Designing a nanobody against the PhiH1 repressor-like protein

The target is the PhiH1 repressor-like protein from Halobacteria: MRLSGDFMVICDERILEYLSENETGTPKQMEDSGLVRFSRSYITQRAKVLLNHGMLRHLGNGVYTLSEEGQQYLDGELDAATLEPKEE

The starting nanobody, numbered sequentially like the target, is: QVQLVESGGGLVQAGGSLRLSCAASGFTVSTYLNNWFRRAPGKEREFVAAIARKRGRTFYTDSVQGRFTISRDHAKNTVSLQMNSLRPEDTAVYYCAAFQVGRPRGFDYWGQGTRVTVSA

Folding the sequences together gives this model.
Amino acid sequence: MRLSGDFMVICDERILEYLSENETGTPKQMEDSGLVRFSRSYITQRAKVLLNHGMLRHLGNGVYTLSEEGQQYLDGELDAATLEPKEE
Amino acid sequence: QVQLVESGGGLVQAGGSLRLSCAASGFTVSTYLNNWFRRAPGKEREFVAAIARKRGRTFYTDSVQGRFTISRDHAKNTVSLQMNSLRPEDTAVYYCAAFQVGRPRGFDYWGQGTRVTVSA
């Protein structure tokens, strides 16, 4: 069972699932895949929120991959309510 | 013993080509997310290219798209970066890196870097 945090919305789940399946991706690729059914700009905003909570890694140029915490969340091994956004 | 060693750097004129190679020992490159990063003089390290474990999907920073090609040779256990149409702004130390994706997350491995200088 996934234990979501209050900061999380459904788009976040789709992003995490996409990256678990595809290893890496950009918001454009996620949108184009038909698997993350939100606008590219919204996916970009949510990817930044997930990054700030330590659930993603950003390689650069909008390329994201899962962090260990992001994978643990998908596996039901992390309570995302315990994650805090980065200060500053 | 785990190592990544870059080679193929050098001095080249603008418009020329170079091929960088990254040899891995102590692990199999195809089980990692393989990357190239670069650091230009006085700048922070920036992402250049990545190749995924599954299906070999490739990703590039915008400034190199269409000019650089990342590839993997499983038999030689190497990752390469073919750099064409080089520009002076491509001058940097190039680093290969191998990131473990999935669980449990392992260590990231980095090479020592190879210098590329593109003269006008």
């Amino acid at each position: 069972m996934r234990l979501s945090g209050d900061f999380m919305v459904i788009c976040d789940e789709r992003i995490l699932e996409y990256l678990s399946e595809n290893e890496t991706g950009t918001p454009k690729q996620m949108e184009d895949s038909g698997l993350v059914r939100f606008s590219r700009s919204y996916i970009t905003q949510r990817a930044k929120v997930l990054l700030n909570h330590g659930m993603l890694r950003h390689l650069g140029n909008g390329v994201y991959t899962l962090s260990e915490e992001g994978q643990q969340y998908l596996d039901g091994e992390l309570d995302a309510a315990t994650l805090e956004p980065k200060e500053e | 013993q785990v190592q990544l060693v870059e080679s193929g750097g050098g001095l080249v004129q603008a418009g020329g080509s170079l091929r960088l190679s990254c040899a891995a020992s102590g692990f199999t490159v195809s089980t990692y997310l393989n990357n190239w990063f670069r650091r230009a003089p006085g700048k922070e390290r920036e992402f250049v290219a990545a190749i995924a474990r599954k299906r070999g999907r490739t990703f590039y920073t915008d400034s190199v798209q269409g000019r650089f090609t990342i590839s993997r040779d499983h038999a030689k256990n190497t990752v390469s970066l073919q750099m064409n149409s080089l520009r002076p702004e491509d001058t940097a130390v190039y680093y290969c890196a191998a990131f473990q994706v999935g669980r449990p997350r392992g260590f990231d491995y980095w090479g020592q870097g190879t210098r590329v200088t593109v003269s006008a």

All structures and binding effects described here are computed, not measured.

Binder Val101, in CDR3, only grazes target Glu23 and Thr65. How does Val101Tyr change affinity for the target?

Result: It is predicted to lower it, so valine stays. The candidate has no reliable pose; the ring may be too bulky here.

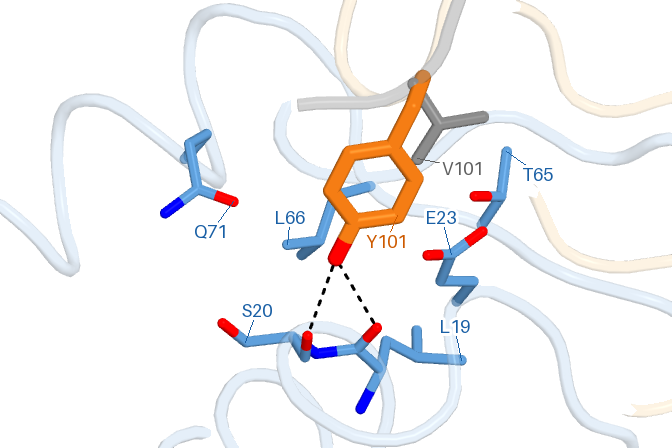
Val101Tyr near target Glu23, Thr65 and Leu66, with the old side chain gray, the new one orange and target residues blue. Dashes in these pictures mark polar contacts in a single prediction; only those that persist from model to model count as bonds in the text.

In CDR1, Leu33 rests against target Thr24 and Leu59. In CDR3, Arg103 touches target Gln71 and forms salt bridges with Asp75 and Glu77. Does the nanobody bind better with Leu33Thr+Arg103Gln?

Result: No, predicted binding is worse, and the pair is dropped. No dependable pose emerges, but polar threonine may suit the target's leucine poorly.

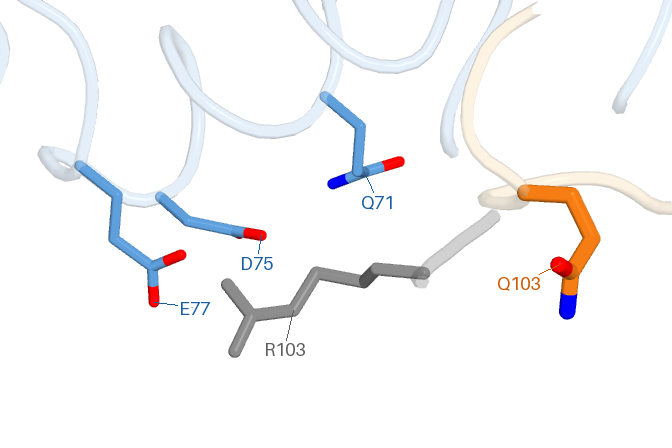
Arg103Gln, overlaid on the earlier pose, with target Gln71, Asp75 and Glu77.

Ala52 in CDR2 contacts target Glu23, while Phe99 in CDR3 lies against target strand residues Arg57 and Leu59. Is binding lower or higher after Ala52Phe+Phe99Met?

Result: Lower, by prediction, so neither is kept. The pose is too uncertain to show why.

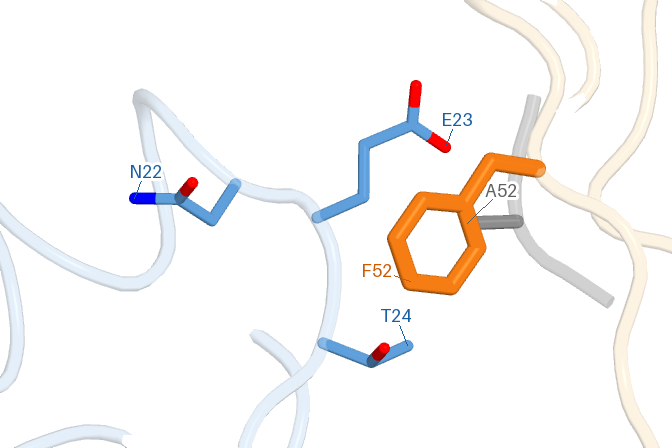
Ala52Phe with target Asn22, Glu23 and Thr24.

Binder Ala52 touches target Glu23, and CDR3's Arg105 touches target Glu68 while sitting near the similarly charged target Arg57. How would binding shift with Ala52Gly+Arg105Pro?

Result: It is expected to stay about the same, and the starting design stands. Glycine barely reaches Glu23, while proline keeps the Glu68 contact without the charge repulsion. A loss and a gain may cancel.

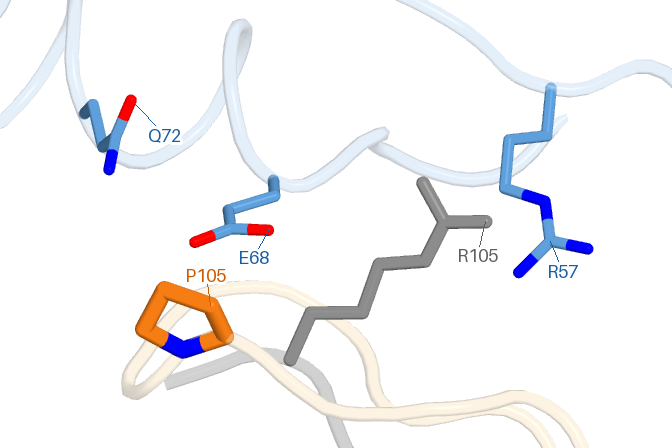
Arg105Pro with target Arg57, Glu68 and Gln72.

Binder Phe59, in CDR2, sits against target Thr24, Gln29 and Val63. How does Phe59Leu change affinity?

Result: It raises predicted affinity, making this the best design so far. Leucine keeps those partners, and binder Gly102 gains a backbone-to-backbone hydrogen bond with target Leu66. The smaller side chain may let the nanobody settle more snugly.

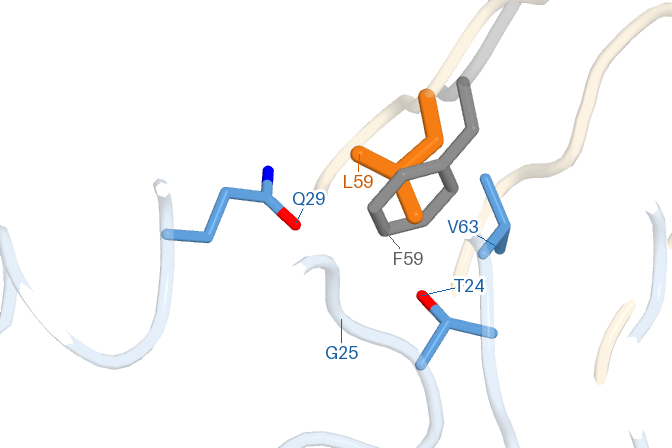
Phe59Leu with target Thr24, Gly25, Gln29 and Val63.

Binder Leu33 and Ala52 now meet target loop residues Thr24 and Glu23, respectively. Does the nanobody bind better with Leu33Phe+Ala52Leu?

Result: No, it is predicted to bind far worse, and both are discarded. No trustworthy pose is found; the larger side chains may crowd the loop.

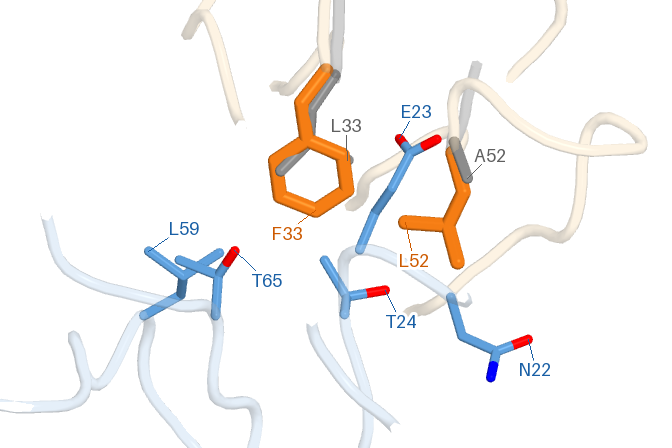
Leu33Phe+Ala52Leu, overlaid on the earlier pose, with target Glu23, Thr24 and Leu59.

Binder Leu33 touches target Thr24, and CDR3's Gly102 hydrogen-bonds to the backbone of target Leu66. Is binding lower or higher after Leu33Val+Gly102Ala?

Result: Much lower in the prediction, with no reliable pose, so neither is kept. Valine may fall short of Thr24, or the backbone bond may need glycine's flexibility.

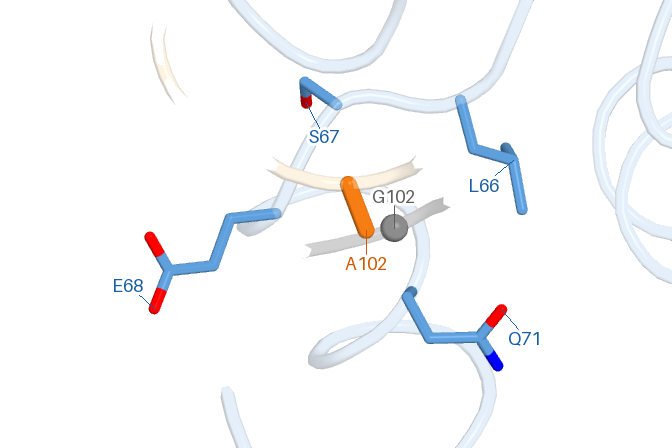
Gly102Ala with target Leu66, Ser67, Glu68 and Gln71.

In the best design so far, Phe99 leans on target Leu59, and Arg103 only brushes target Glu68. How would binding shift with Phe99Ile+Arg103Ala?

Result: It is expected to strengthen, and both carry forward. Isoleucine keeps the contact with target Leu59, and alanine skims target Arg57 and Glu68. These similar contacts do not explain the gain.

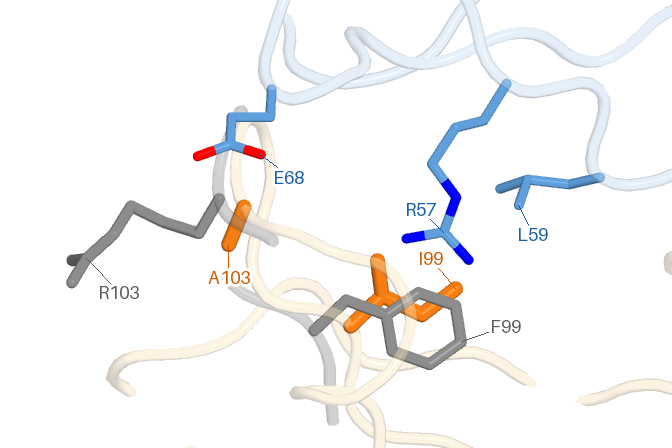
Phe99Ile+Arg103Ala with target Arg57, Leu59 and Glu68.

Asn35, in CDR1, scarcely reaches target Leu59. How does Asn35Arg change affinity?

Result: It sharply lowers predicted affinity, so asparagine stays. Arginine presses against target Leu59 and hydrogen-bonds to its backbone, but binder Phe37 loses that leucine, and binder Arg105 stops packing against target Arg57. A long, charged side chain seems to disrupt this hydrophobic patch.

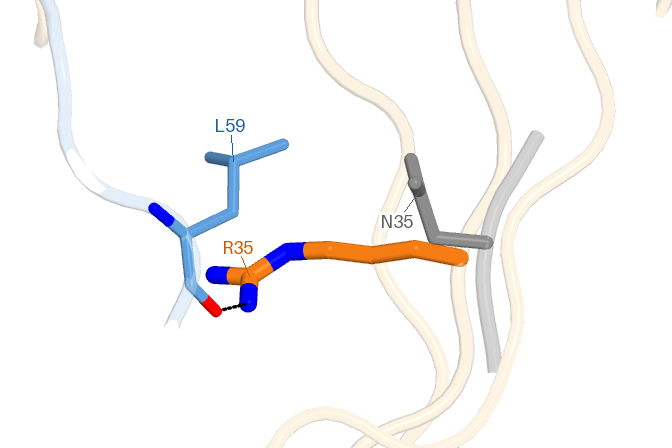
Asn35Arg with target Leu59.

In CDR2, Arg53 touches target Glu23 and makes a backbone hydrogen bond to it, while Gly56 has no lasting target contact. Does the nanobody bind better with Arg53Lys+Gly56Asp?

Result: Yes, modelled binding improves, and both are adopted. Lysine keeps arginine's contacts, Asp56 finds no steady partner, and binder Arg57 loses its packing against target Asn22. The contacts leave the improvement unexplained.

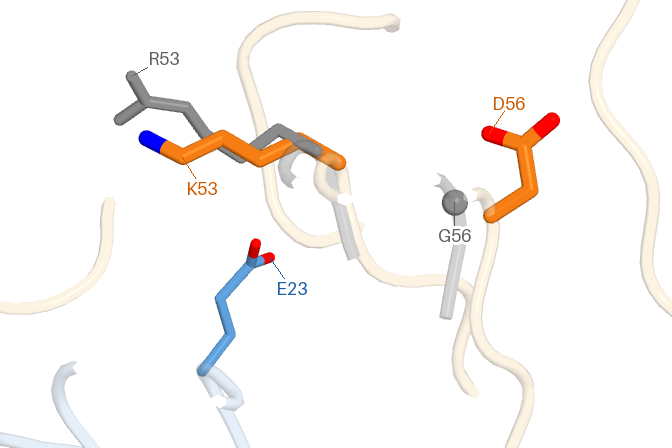
Arg53Lys+Gly56Asp with target Glu23.

Binder Leu59 now rests on target Val63, and binder Gly102 retains its backbone bond with target Leu66. Is binding lower or higher after Leu59Tyr+Gly102Tyr?

Result: Far lower, as computed, and the candidate is dropped. Tyr59 touches target Thr24 and Gln29 and hydrogen-bonds to the Asn22 backbone. Tyr102 touches target Glu23, Leu66 and Gln71 and hydrogen-bonds to the Leu19 and Ser20 backbones. However, the Val63 contact and Leu66 bond disappear, and binder Arg57 trades bonds to the target backbone at Asn22 and Thr24 for another to Asn22. The rings apparently displace more useful contacts than they add.

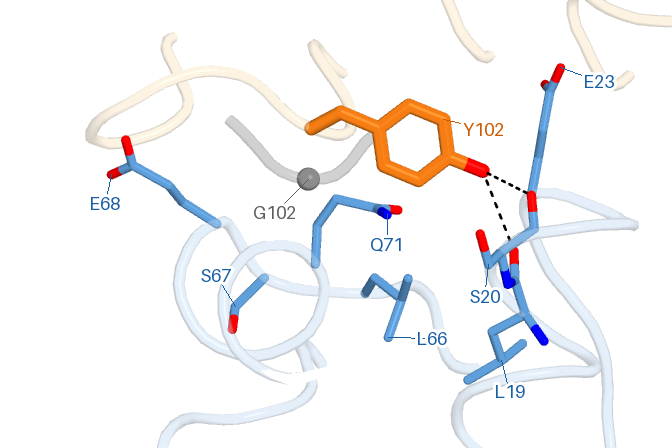
Gly102Tyr with target Leu19, Ser20, Glu23, Leu66 and Gln71.

Binder Lys53 holds target Glu23 through packing and a backbone hydrogen bond, and binder Leu59 touches target Val63. How would binding shift with the reversions Lys53Arg+Leu59Phe?

Result: It is predicted to weaken, so neither is kept. Arginine adds a salt bridge to Glu23, but phenylalanine meets target Thr24 instead of Val63, and binder Arg57 loses its bonds to the target backbone. This fits a preference for leucine at position 59.

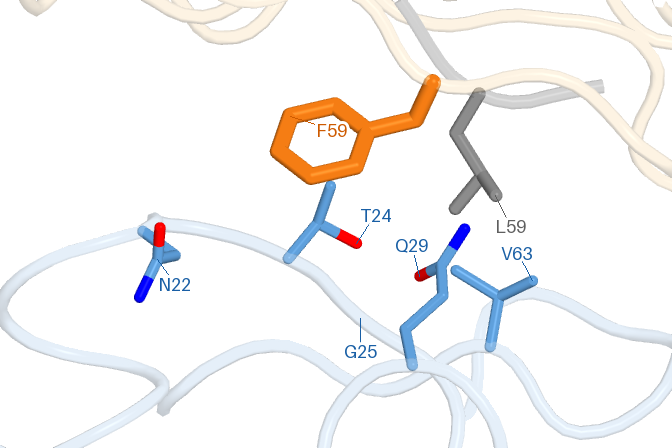
Leu59Phe with target Asn22, Thr24 and Val63.

Binder Leu33 and Lys53 still engage target Thr24 and Glu23, respectively. How does Leu33Tyr+Lys53Tyr change affinity?

Result: It greatly lowers computed affinity, and the pair is set aside. Without a dependable pose, the cause is unclear, though the rings may fit this loop poorly.

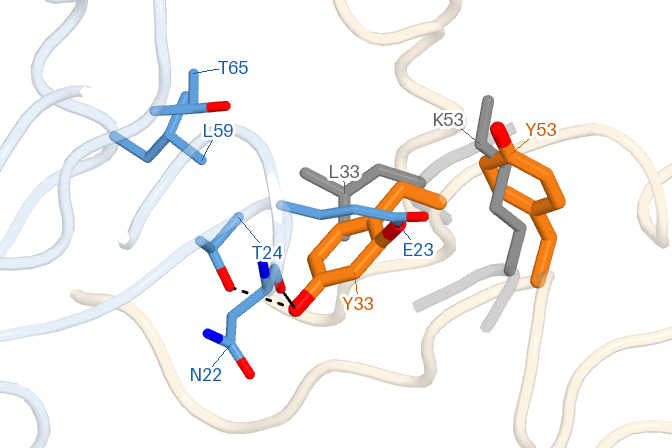
Leu33Tyr+Lys53Tyr with target Glu23, Thr24 and Leu59.

In CDR3, Ile99 contacts target Leu59, while Phe107 has no steady target partner. Does the nanobody bind better with Ile99Phe+Phe107Leu?

Result: Yes, predicted binding is better, and this becomes the best design so far. Phe99 spans target Arg57 and Leu59, while Leu107 makes no lasting contact. Binder Leu59 gains target Thr24 and Gly25, though binder Arg57 loses its bond to the Thr24 backbone. The ring's reach or a reshaped CDR3 could be responsible.

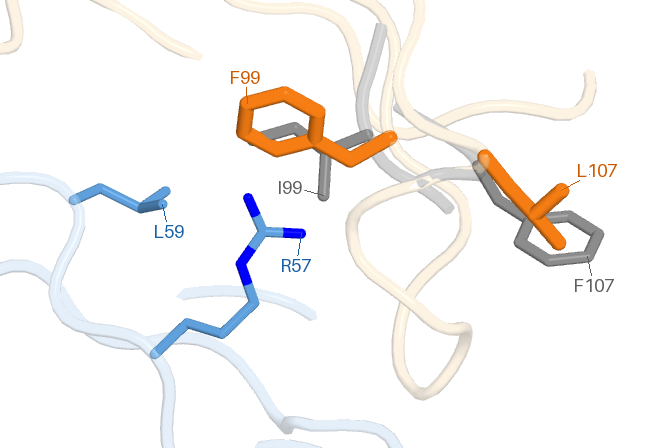
Ile99Phe+Phe107Leu with target Arg57 and Leu59.

Binder Leu59 now nestles among target Thr24, Gly25, Gln29 and Val63, and CDR3's Asp108 forms a salt bridge with target Arg57. Is binding lower or higher after Leu59Phe+Asp108Ser?

Result: Much lower, by prediction, so both are rejected. Phenylalanine keeps only Thr24 and Gln29, and serine has no steady target contact. Poorer packing and the lost salt bridge may both contribute.

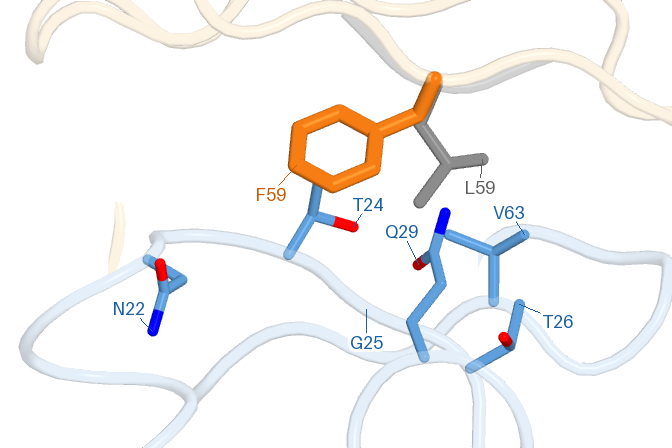
Leu59Phe with target Thr24, Gly25, Gln29 and Val63.

Lys54, in CDR2, forms a salt bridge with target Glu21 and holds Glu23 by packing and a backbone hydrogen bond. Binder Phe99 covers target Arg57 and Leu59. How would binding shift with Lys54Tyr+Phe99Asp?

Result: It is expected to weaken greatly, and neither is kept. Tyrosine retains only the backbone bond. Aspartate forms a salt bridge with target Arg57 but leaves target Leu59, and binder Leu59 loses target Thr24 and Gly25. The new charge pair and gains elsewhere seem unable to offset these losses.

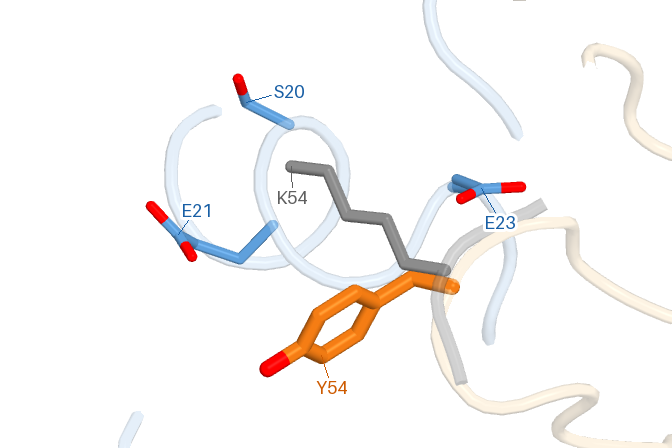
Lys54Tyr with target Ser20, Glu21 and Glu23.

The best design overall carries Arg53Lys+Gly56Asp+Phe59Leu+Arg103Ala+Phe107Leu. It has a confidently modelled interface and is predicted to bind far better than the start.

Its sequence is: QVQLVESGGGLVQAGGSLRLSCAASGFTVSTYLNNWFRRAPGKEREFVAAIAKKRDRTLYTDSVQGRFTISRDHAKNTVSLQMNSLRPEDTAVYYCAAFQVGAPRGLDYWGQGTRVTVSA

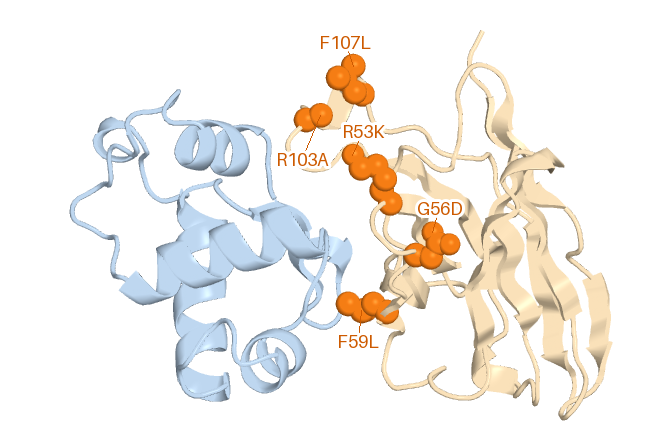
The final complex, with the target pale blue, the binder pale orange and side chains that differ from the start as orange spheres.

The predictions favor hydrophobic cover for target Leu59 and Val63, supplied by binder Phe37, Phe47, Leu59 and Phe99, with isoleucine also workable at 99. Leucine over phenylalanine at binder position 59 is the only gain traced to a single substitution. Along the target stretch from Glu21 to Thr24, they favor binder Leu33, a small Ala52, Lys53 and Lys54 making backbone hydrogen bonds, and Arg57 bonding to target Asn22. They also favor keeping binder Gly102 bonded to target Leu66, and the salt bridges from binder Lys54 and Asp108 to target Glu21 and Arg57, respectively.

In the binder, the predictions argue against arginine at 35 and tyrosine at 101. Less certainly, since these substitutions come in pairs, they disfavor replacing Leu33 or Gly102, enlarging Ala52, and placing tyrosine at 59 or aspartate at 99. An extra hydrogen bond or salt bridge is not expected to help when it costs the surrounding fit.